# Design review: a minibinder against a putative pterin-4-alpha-carbinolamine dehydratase

The target was a putative bacterial pterin-4-alpha-carbinolamine dehydratase, or possibly one domain of it.

Target sequence: MKGLNYMLCIPHTSVSRSMLEAQCRRLINNIPGWELIRVENMMRLRCTFTFPDFREALAFTNSVGELAEAEQHHPELITEWGKVTVTWWTHSVKGVHMNDFIMAARTGVVANI

The site was mostly helical. It offered hydrophobic surface at Tyr6 and Leu8, and across Leu67, Val109, Val110 and the terminal Ile113. Its charged residues included Arg55, Glu56, Glu66, Glu71 and Arg106.

Starting binder: GEEILPVTKAVLIPEKKNKLAIYASYNKNGQKSVLVFRAKKVSENKYLTSEGQEVTIDFEEKTFRMKISDNKYAVMKKPEMKRQ

Backbone model:
């Protein structure tokens, strides 16, 4: 899907539901490097980014933090020496929402700029 | 004196209601960082964030200047051309 990073996140409602796995499998091809995983039978979008050292990894972590604050949607961030693992999902739907794909695409903008 | 964050790359994403989402990368003390913010157009080359920060963008010259605080700016300039 073109332009995922141009889409606006939308608030979910009481009728919002997680995306089906088949839907996620189709969309993930539009965000290279991201994988669909399950944790406690709930789907999540995960990507690992690599860096020369911890200082660069920490800087990227903070930049994704700025993105998360700007969008008021927050990921799991695991920062290690030379590596940051970013995981997006939506707690209220216990899985993946379209907003998670949008945030994953925007994480890619942060990483590549 | 003023603090200038030297922006080297920026991505501008148009949004509804004359807004831009702005991603600006800069290096400070050898560390790359990315600013992420939104601004609404107020005139041809001028935008304003919800916090009142002024952003001036020249799309033809591909430059911008953002006032972050009273003595702190983020600035993207073209590289200087060497004379032959």
């Amino acid at each position: 899907m073109k332009g995922l990073n141009y889409m606006l996140c939308i608030p979910h409602t009481s009728v919002s539901r997680s995306m089906l796995e088949a839907q996620c499998r189709r969309l993930i091809n539009n965000i290279p490097g991201w994988e669909l995983i399950r944790v406690e039978n709930m789907m999540r979008l995960r990507c690992t980014f690599t860096f020369p050292d911890f200082r660069e990894a920490l800087a990227f972590t903070n930049s994704v933090g700025e993105l998360a604050e700007a969008e008021q949607h927050h990921p799991e961030l695991i920062t290690e020496w030379g590596k940051v693992t970013v995981t997006w999902w939506t707690h209220s739907v216990k899985g993946v929402h379209m907003n998670d794909f949008i945030m994953a695409a925007r994480t890619g903008v942060v990483a590549n700029i | 004196g003023e603090e200038i964050l030297p922006v080297t790359k920026a991505v501008l994403i148009p949004e509804k209601k004359n807004k831009l989402a702005i991603y600006a990368s800069y290096n400070k003390n050898g560390q790359k960082s990315v600013l992420v913010f939104r601004a609404k157009k107020v005139s041809e080359n001028k935008y304003l964030t919800s916090e009142g920060q002024e952003v001036t963008i020249d799309f033809e010259e591909k430059t911008f200047r953002m006032k972050i605080s009273d003595n702190k700016y983020a600035v993207m300039k073209k590289p200087e051309m060497k004379r032959q």

This 84-residue minibinder met the site with strands 2, 3 and 4. Each step edited the best design so far, called the current lead, and was compared with it. Nothing was measured experimentally; all structures and binding effects were computed predictions.

## Step 1: p.Arg38Lys

Binder Arg38, on strand 4, formed a salt bridge with target Glu71 and a hydrogen bond to the Ala70 backbone, while lying near the like charge of target Arg106. With lysine there, computed binding went up sharply, and the variant became the current lead. Lys38 kept the salt bridge, stayed near Arg106 and lost the hydrogen bond. Its smaller charged group may have fitted more easily beside the target's arginine.

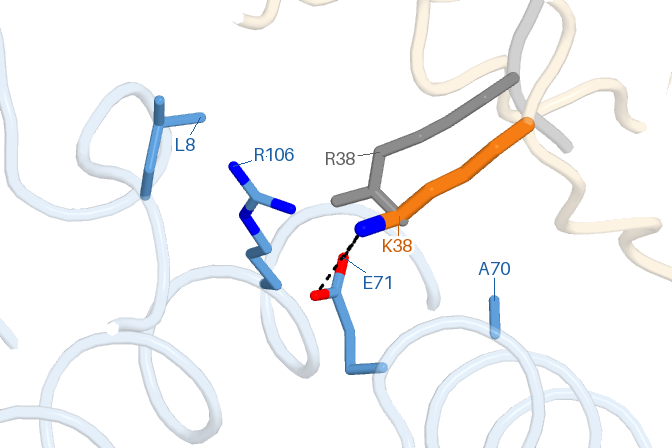
The p.Arg38Lys edit, with the old side chain in gray, the new one in orange, and target Leu8, Ala70, Glu71 and Arg106 in blue. Throughout, dashed lines are the polar contacts of just the one model drawn; the discussion ignores those that don't recur across predictions.

## Step 2: p.Phe37Lys

The neighboring binder residue, Phe37, had no stable contact with the target. Lysine left computed binding about level, and the edit was set aside. Lys37 only grazed target Glu66, probably too loosely for the opposite charges to matter.

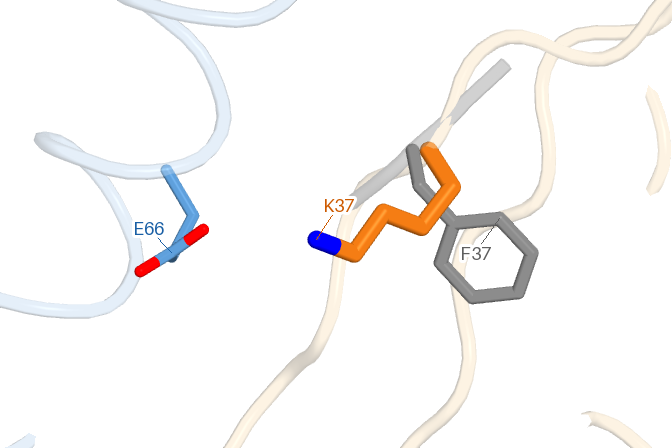
The p.Phe37Lys edit beside target Glu66.

## Step 3: p.Ser25Gln + p.Ser33Asn + p.Lys38Tyr

Binder Ser25, on strand 3, rested against target Ile113. On strand 4, Ser33 brushed target Ala59 and Ser63, and Lys38 paired with target Glu71. Computed binding went down steeply when all three changed, and the current lead stood. The variant could not be placed reliably on the target. Losing the salt bridge or crowding Ile113 could have been responsible, but the effects were not separable.

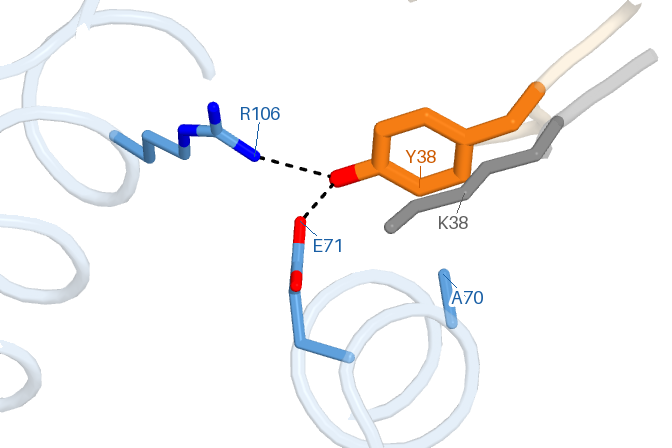
The p.Lys38Tyr edit with target Ala70, Glu71 and Arg106.

## Step 4: p.Glu15Asp + p.Tyr23Leu + p.Lys32Asn

Binder Glu15, on strand 2, touched target Leu8 and formed a salt bridge with Arg106. Tyr23, on strand 3, covered target Leu67, Arg106, Val109 and Val110, while Lys32, on strand 4, hydrogen-bonded to the target backbone at Ala111 and Ile113. The combination sent computed binding far down and was dropped. No dependable binding geometry emerged. Each replacement was shorter and may have fallen short of its partners, though none could be blamed individually.

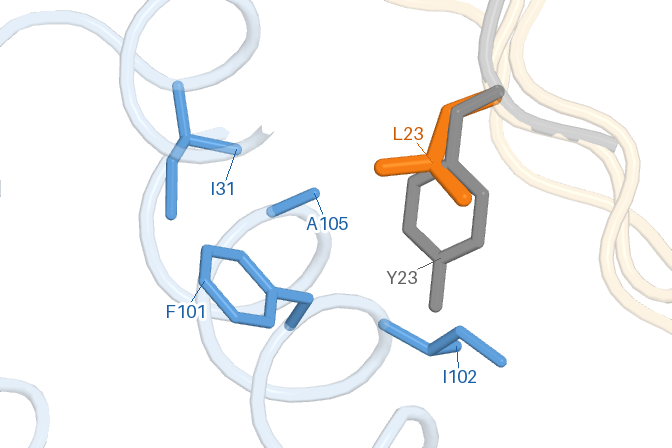
The p.Tyr23Leu edit, with the old binder laid onto the new pose, and target Ile31, Phe101, Ile102 and Ala105.

## Step 5: p.Ile13Ala + p.Gln31Asp + p.Lys38Tyr

Binder Ile13, on strand 2, lay against target Tyr6. On strand 4, Gln31 touched target Arg55 and Ala59 and hydrogen-bonded to the Arg55 backbone, and Lys38 paired with target Glu71. Computed binding went down heavily, so none of the edits was kept. The binder's placement became uncertain. Reduced hydrophobic contact, a missing hydrogen-bond donor and a lost charge pair were all plausible causes.

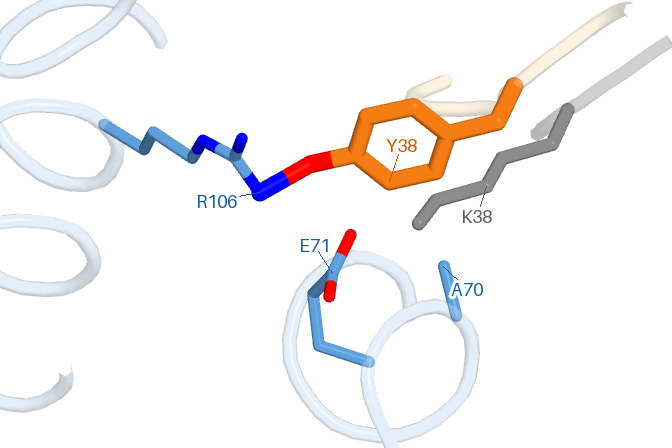
The p.Lys38Tyr edit in this combination, with target Ala70, Glu71 and Arg106.

## Step 6: p.Tyr23Phe

This edit removed only the hydroxyl from binder Tyr23, which sat against target Leu67, Arg106, Val109 and Val110. Computed binding went down by a wide margin, and tyrosine stayed. The model offered no trustworthy arrangement of the complex. The hydroxyl apparently mattered, but the contacts did not explain why, since they included no hydrogen bond from it to the target.

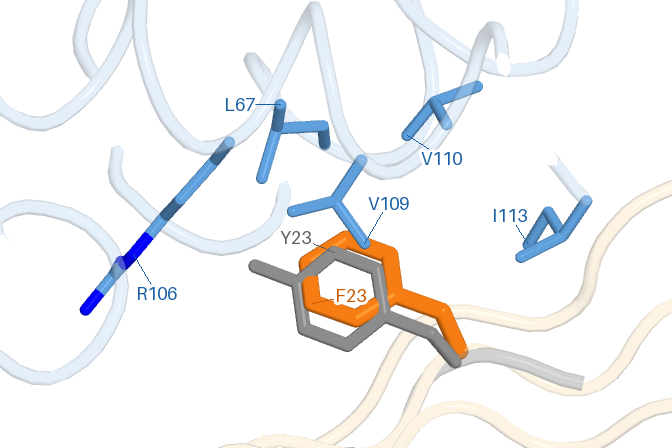
The p.Tyr23Phe edit among target Leu67, Arg106, Val109, Val110 and Ile113.

## Step 7: p.Val36Met

Binder Val36, on strand 4, contacted target Glu66 and Leu67. Methionine brought computed binding down and was not retained. Met36 also reached target Ser63, but binder Val34 lost its backbone hydrogen bond to Ser63 and its contact with Val110, and binder Gln31 lost its bond to the Arg55 backbone. The longer side chain seemed to push the strand out of position.

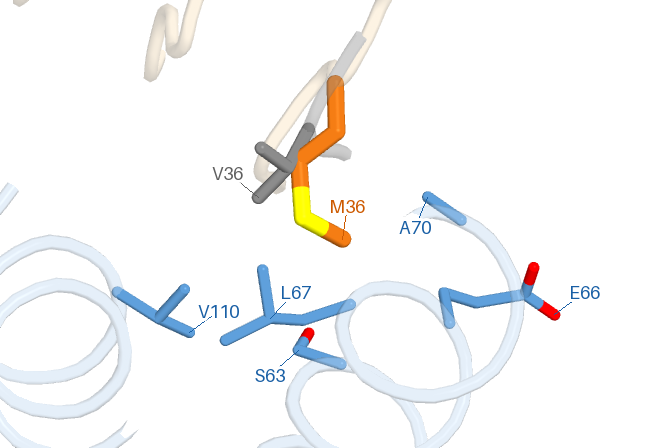
The p.Val36Met edit with target Ser63, Glu66, Leu67, Ala70 and Val110.

## Step 8: p.Ser25Gly

Glycine removed the side chain with which binder Ser25 met target Ile113. Computed binding held steady, and the current lead was unchanged. Gly25 made only faint contact with Ile113, while binder Lys32 now leaned on that residue, possibly making up the difference.

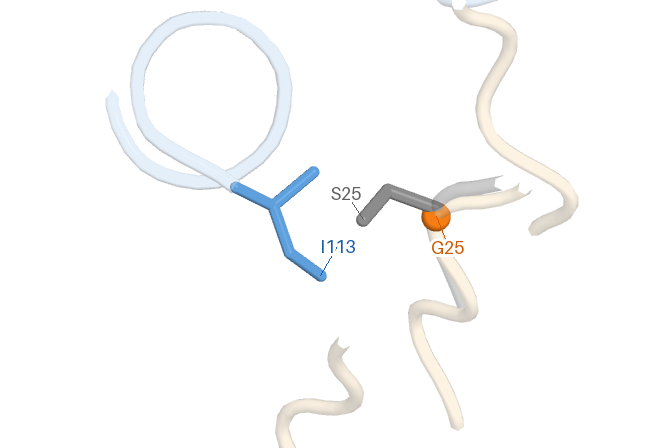
The p.Ser25Gly edit next to target Ile113.

## Step 9: p.Ala10Val + p.Phe37Lys + p.Gln84Phe

Binder Ala10, on strand 2, skimmed target Ile113, while Phe37 and the terminal Gln84 had no persistent target partners. Computed binding went up, and all three edits entered the current lead. Val10 still only skimmed Ile113, and neither Lys37 nor Phe84 held a contact. Elsewhere, binder Gln31 gained packing against target Glu56, and Lys38 against target Ala70 and Glu71. Valine's preference for strands may have steadied the sheet, but no edit could take the credit; p.Phe37Lys alone had been neutral.

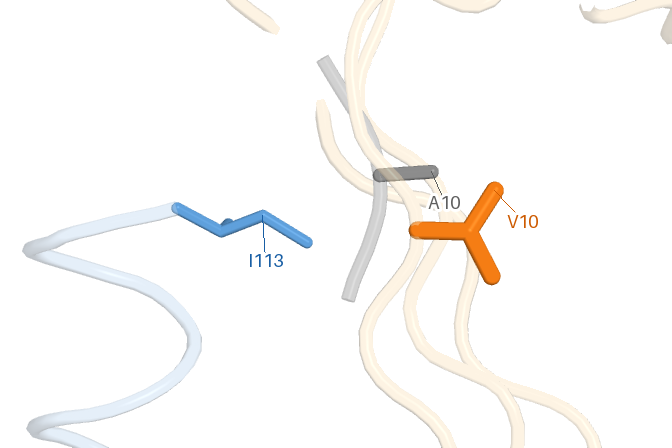
The p.Ala10Val edit near target Ile113.

## Step 10: p.Ser25Ala

Binder Ser25, still against target Ile113, lost its hydroxyl in this step. There was no real change in computed binding, so serine remained. Ala25 preserved the contact, suggesting, as glycine had, that the hydroxyl was dispensable.

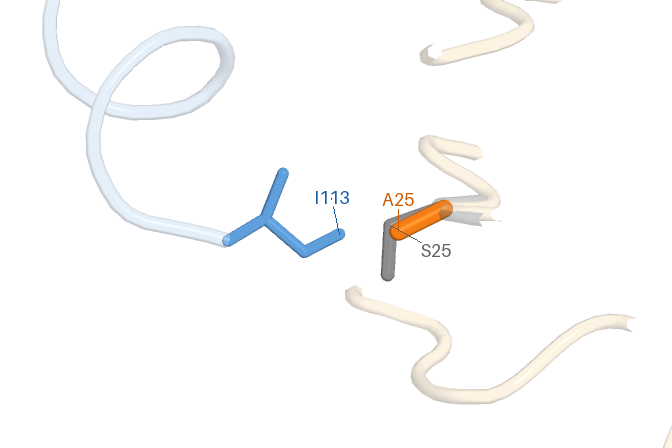
The p.Ser25Ala edit with target Ile113.

## Step 11: p.Pro79Gly

Binder Pro79 lay in a loop near the C terminus, without lasting target contact. Glycine moved computed binding up and was carried forward. Gly79 made no stable contact either, and binder Gln31 lost its packing against target Glu56, so the contacts did not account for the gain. A more flexible tail was one possible reason.

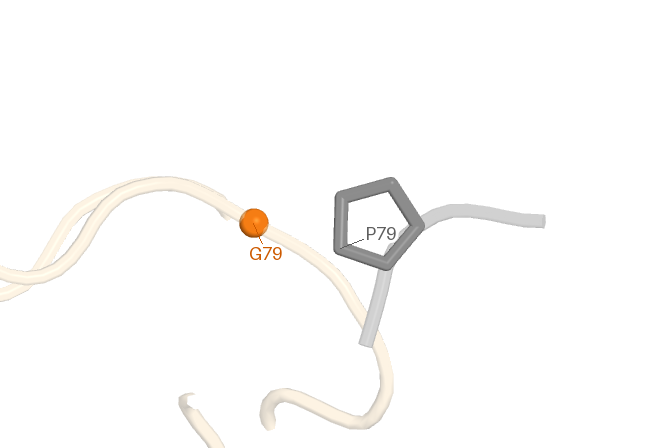
The p.Pro79Gly edit, with the old binder laid onto the new pose and no target residue close enough to draw.

## Step 12: p.Val11Asn

Binder Val11, on strand 2, nestled against target Val109 and Ile113. With asparagine, computed binding went down sharply, and the edit was rejected. Asn11 touched Ile113 but no longer Val109. A polar amide probably paid a cost for shedding water beside hydrocarbon side chains that offered it no hydrogen bonds.

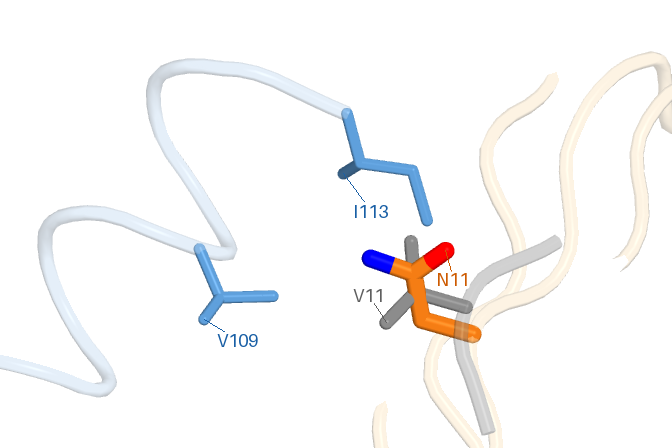
The p.Val11Asn edit facing target Val109 and Ile113.

## Step 13: p.Lys38Trp

By now binder Lys38 lay along target Ala70 and Glu71, keeping its salt bridge to the latter. Tryptophan drove computed binding far down, and lysine stayed. Trp38 touched both residues and hydrogen-bonded to Glu71, but the charge pair was gone, and binder Tyr23 lost contact with target Arg106. This spot appeared to suit a slender cation better than a bulky neutral ring.

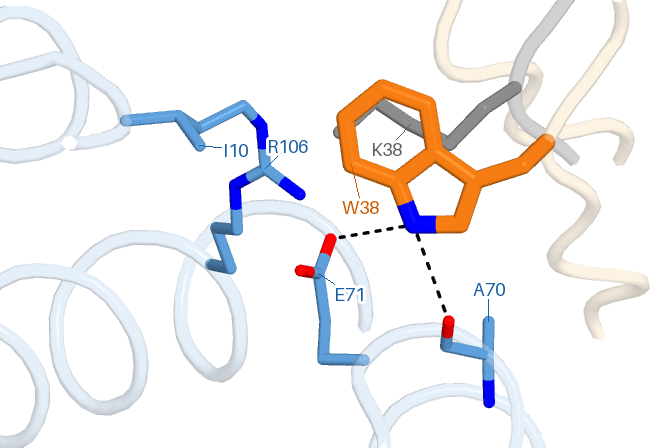
The p.Lys38Trp edit with target Ile10, Ala70, Glu71 and Arg106.

## Step 14: p.Lys16Leu

Binder Lys16, on strand 2, rested on target Leu8. Computed binding was much the same with leucine, which was not adopted. Leu16 had no consistent target partner, implying that this contact contributed little.

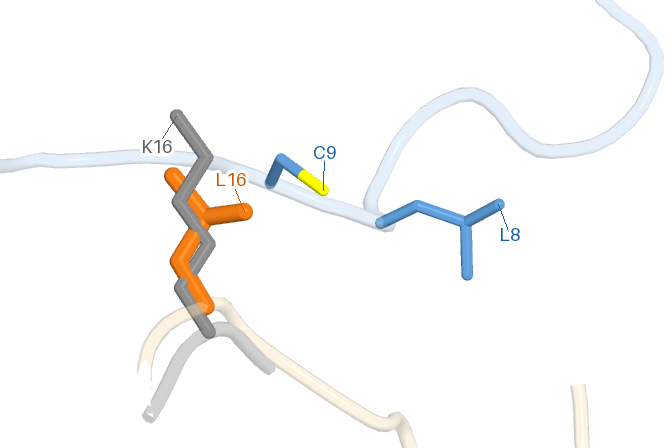
The p.Lys16Leu edit near target Leu8 and Cys9.

## Step 15: p.Ser33Gly

Binder Ser33 made only glancing contact with target Ala59 and Ser63. Glycine moved computed binding neither up nor down appreciably, and the current lead stood. Gly33 still brushed Ser63. Binder Lys32 traded its bonds to the target's Ala111 and Ile113 backbone for a salt bridge with Glu56, and binder Gln31 left target Arg55. These changes may have roughly cancelled.

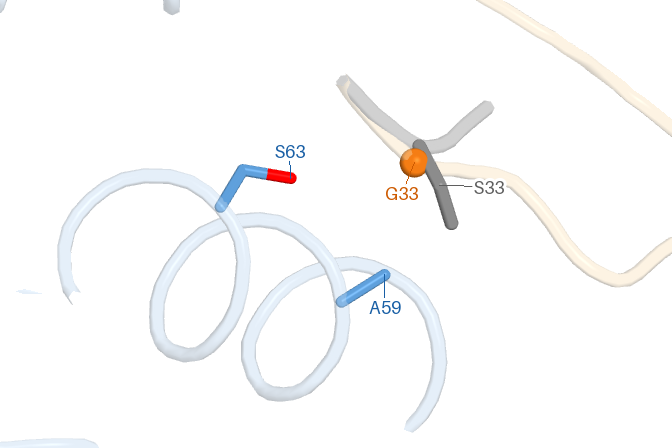
The p.Ser33Gly edit beside target Ala59 and Ser63.

## Step 16: p.Lys16Ile + p.Gly30Gln + p.Phe84Met

Binder Lys16 touched target Leu8, the loop residue Gly30 grazed target Glu56, and Phe84 by this point lay against target Tyr6. Computed binding stayed about level, and the set was left out. Ile16 kept the Leu8 contact, Gln30 had no stable partner, and Met84 met target Asn5 and Tyr6. Binder Lys32 lost its bond to the Ala111 backbone. The hydrophobic replacements seemed to do much the same work as their predecessors.

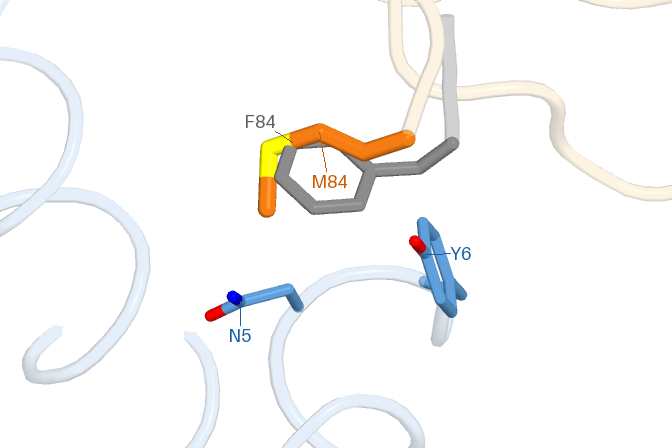
The p.Phe84Met edit with target Asn5 and Tyr6.

## Step 17: p.Ser25Leu + p.Lys32Val + p.Val34Thr

All three binder residues contacted target Ile113. Lys32 bonded to its backbone and that of Ala111, while Val34 also touched target Ser63 and Val110 and made a backbone hydrogen bond to Ser63. Computed binding went down greatly, and the edits were discarded. The complex had no reliable predicted geometry. Added bulk at position 25, the lost amine at 32 and new polarity at 34 could each have disturbed the fit around the target's C terminus.

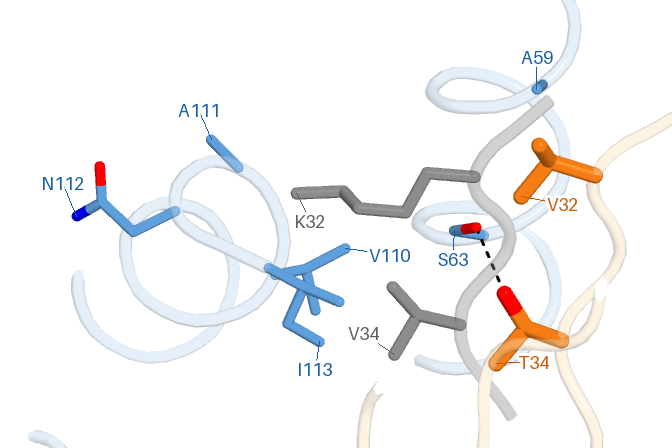
The p.Val34Thr and p.Lys32Val edits with target Ala59, Ser63 and Val110 through Ile113.

## Step 18: p.Gln31Tyr

In the current lead, binder Gln31 simply leaned on target Arg55. Tyrosine made little difference to computed binding and was not taken forward. Tyr31 reached both Arg55 and Glu56, but extra contact with these charged, probably exposed residues seemed to be worth little.

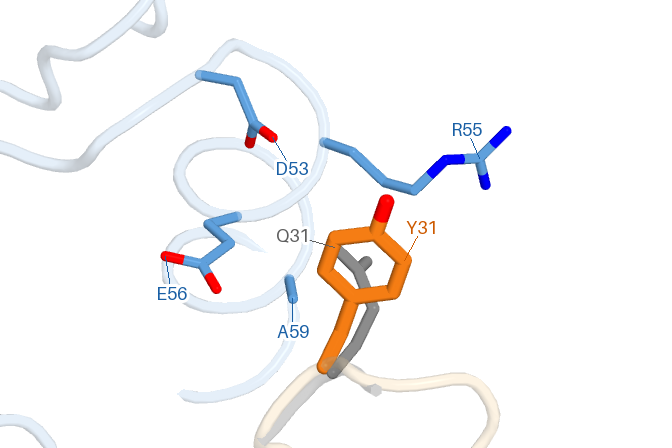
The p.Gln31Tyr edit with target Asp53, Arg55, Glu56 and Ala59.

## Step 19: p.Phe84Leu

Leucine replaced the ring of binder Phe84, which lay against target Tyr6. Computed binding was essentially unchanged, and phenylalanine stayed. Leu84 kept the contact, which apparently did not require an aromatic side chain.

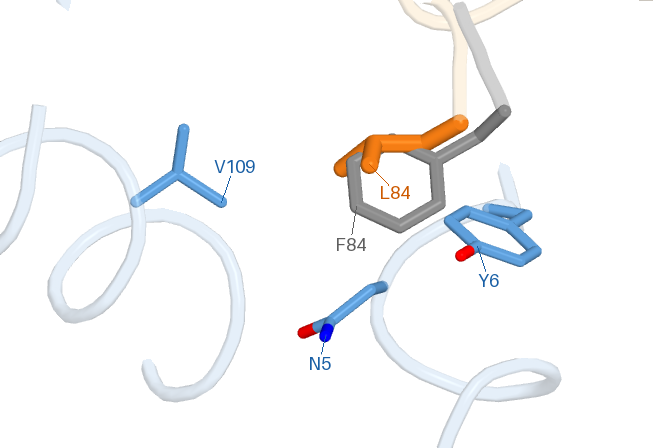
The p.Phe84Leu edit with target Asn5, Tyr6 and Val109.

## The resulting design and the target's preferences

The best design carried p.Ala10Val + p.Phe37Lys + p.Arg38Lys + p.Pro79Gly + p.Gln84Phe. Its computed binding was far above that of the start, and its interface was predicted with confidence.

Final binder: GEEILPVTKVVLIPEKKNKLAIYASYNKNGQKSVLVKKAKKVSENKYLTSEGQEVTIDFEEKTFRMKISDNKYAVMKKGEMKRF

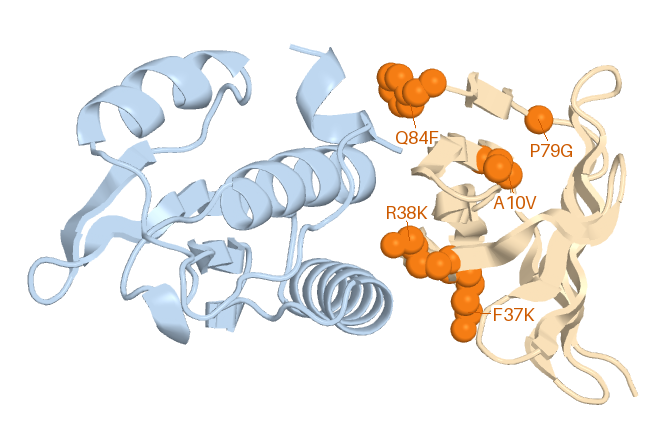
The whole final complex, with the target in pale blue, the binder in pale orange and side chains that differ from the start as orange spheres.

The predictions favored a closely fitted hydrophobic center, with binder Val11, Tyr23, Val34 and Val36 covering target Leu67, Val109, Val110 and Ile113. Single edits supported a nonpolar side chain at 11, tyrosine with its hydroxyl at 23 and a compact residue at 36. Opposite target Glu71, lysine was the best residue tried at 38. The modelled interface also retained the salt bridge from binder Glu15 to target Arg106 and the backbone bond from binder Val34 to target Ser63, although neither position was edited alone.

Other binder positions allowed more freedom. Position 25 accepted serine, alanine or glycine, position 84 accepted several hydrophobic side chains, and positions 16, 31, 33 and 37 tolerated their single edits. Away from the interface, glycine was favored over proline at 79. The predictions argued against a polar amide at 11, phenylalanine at 23, a long side chain at 36 and a bulky aromatic in place of the lysine at 38.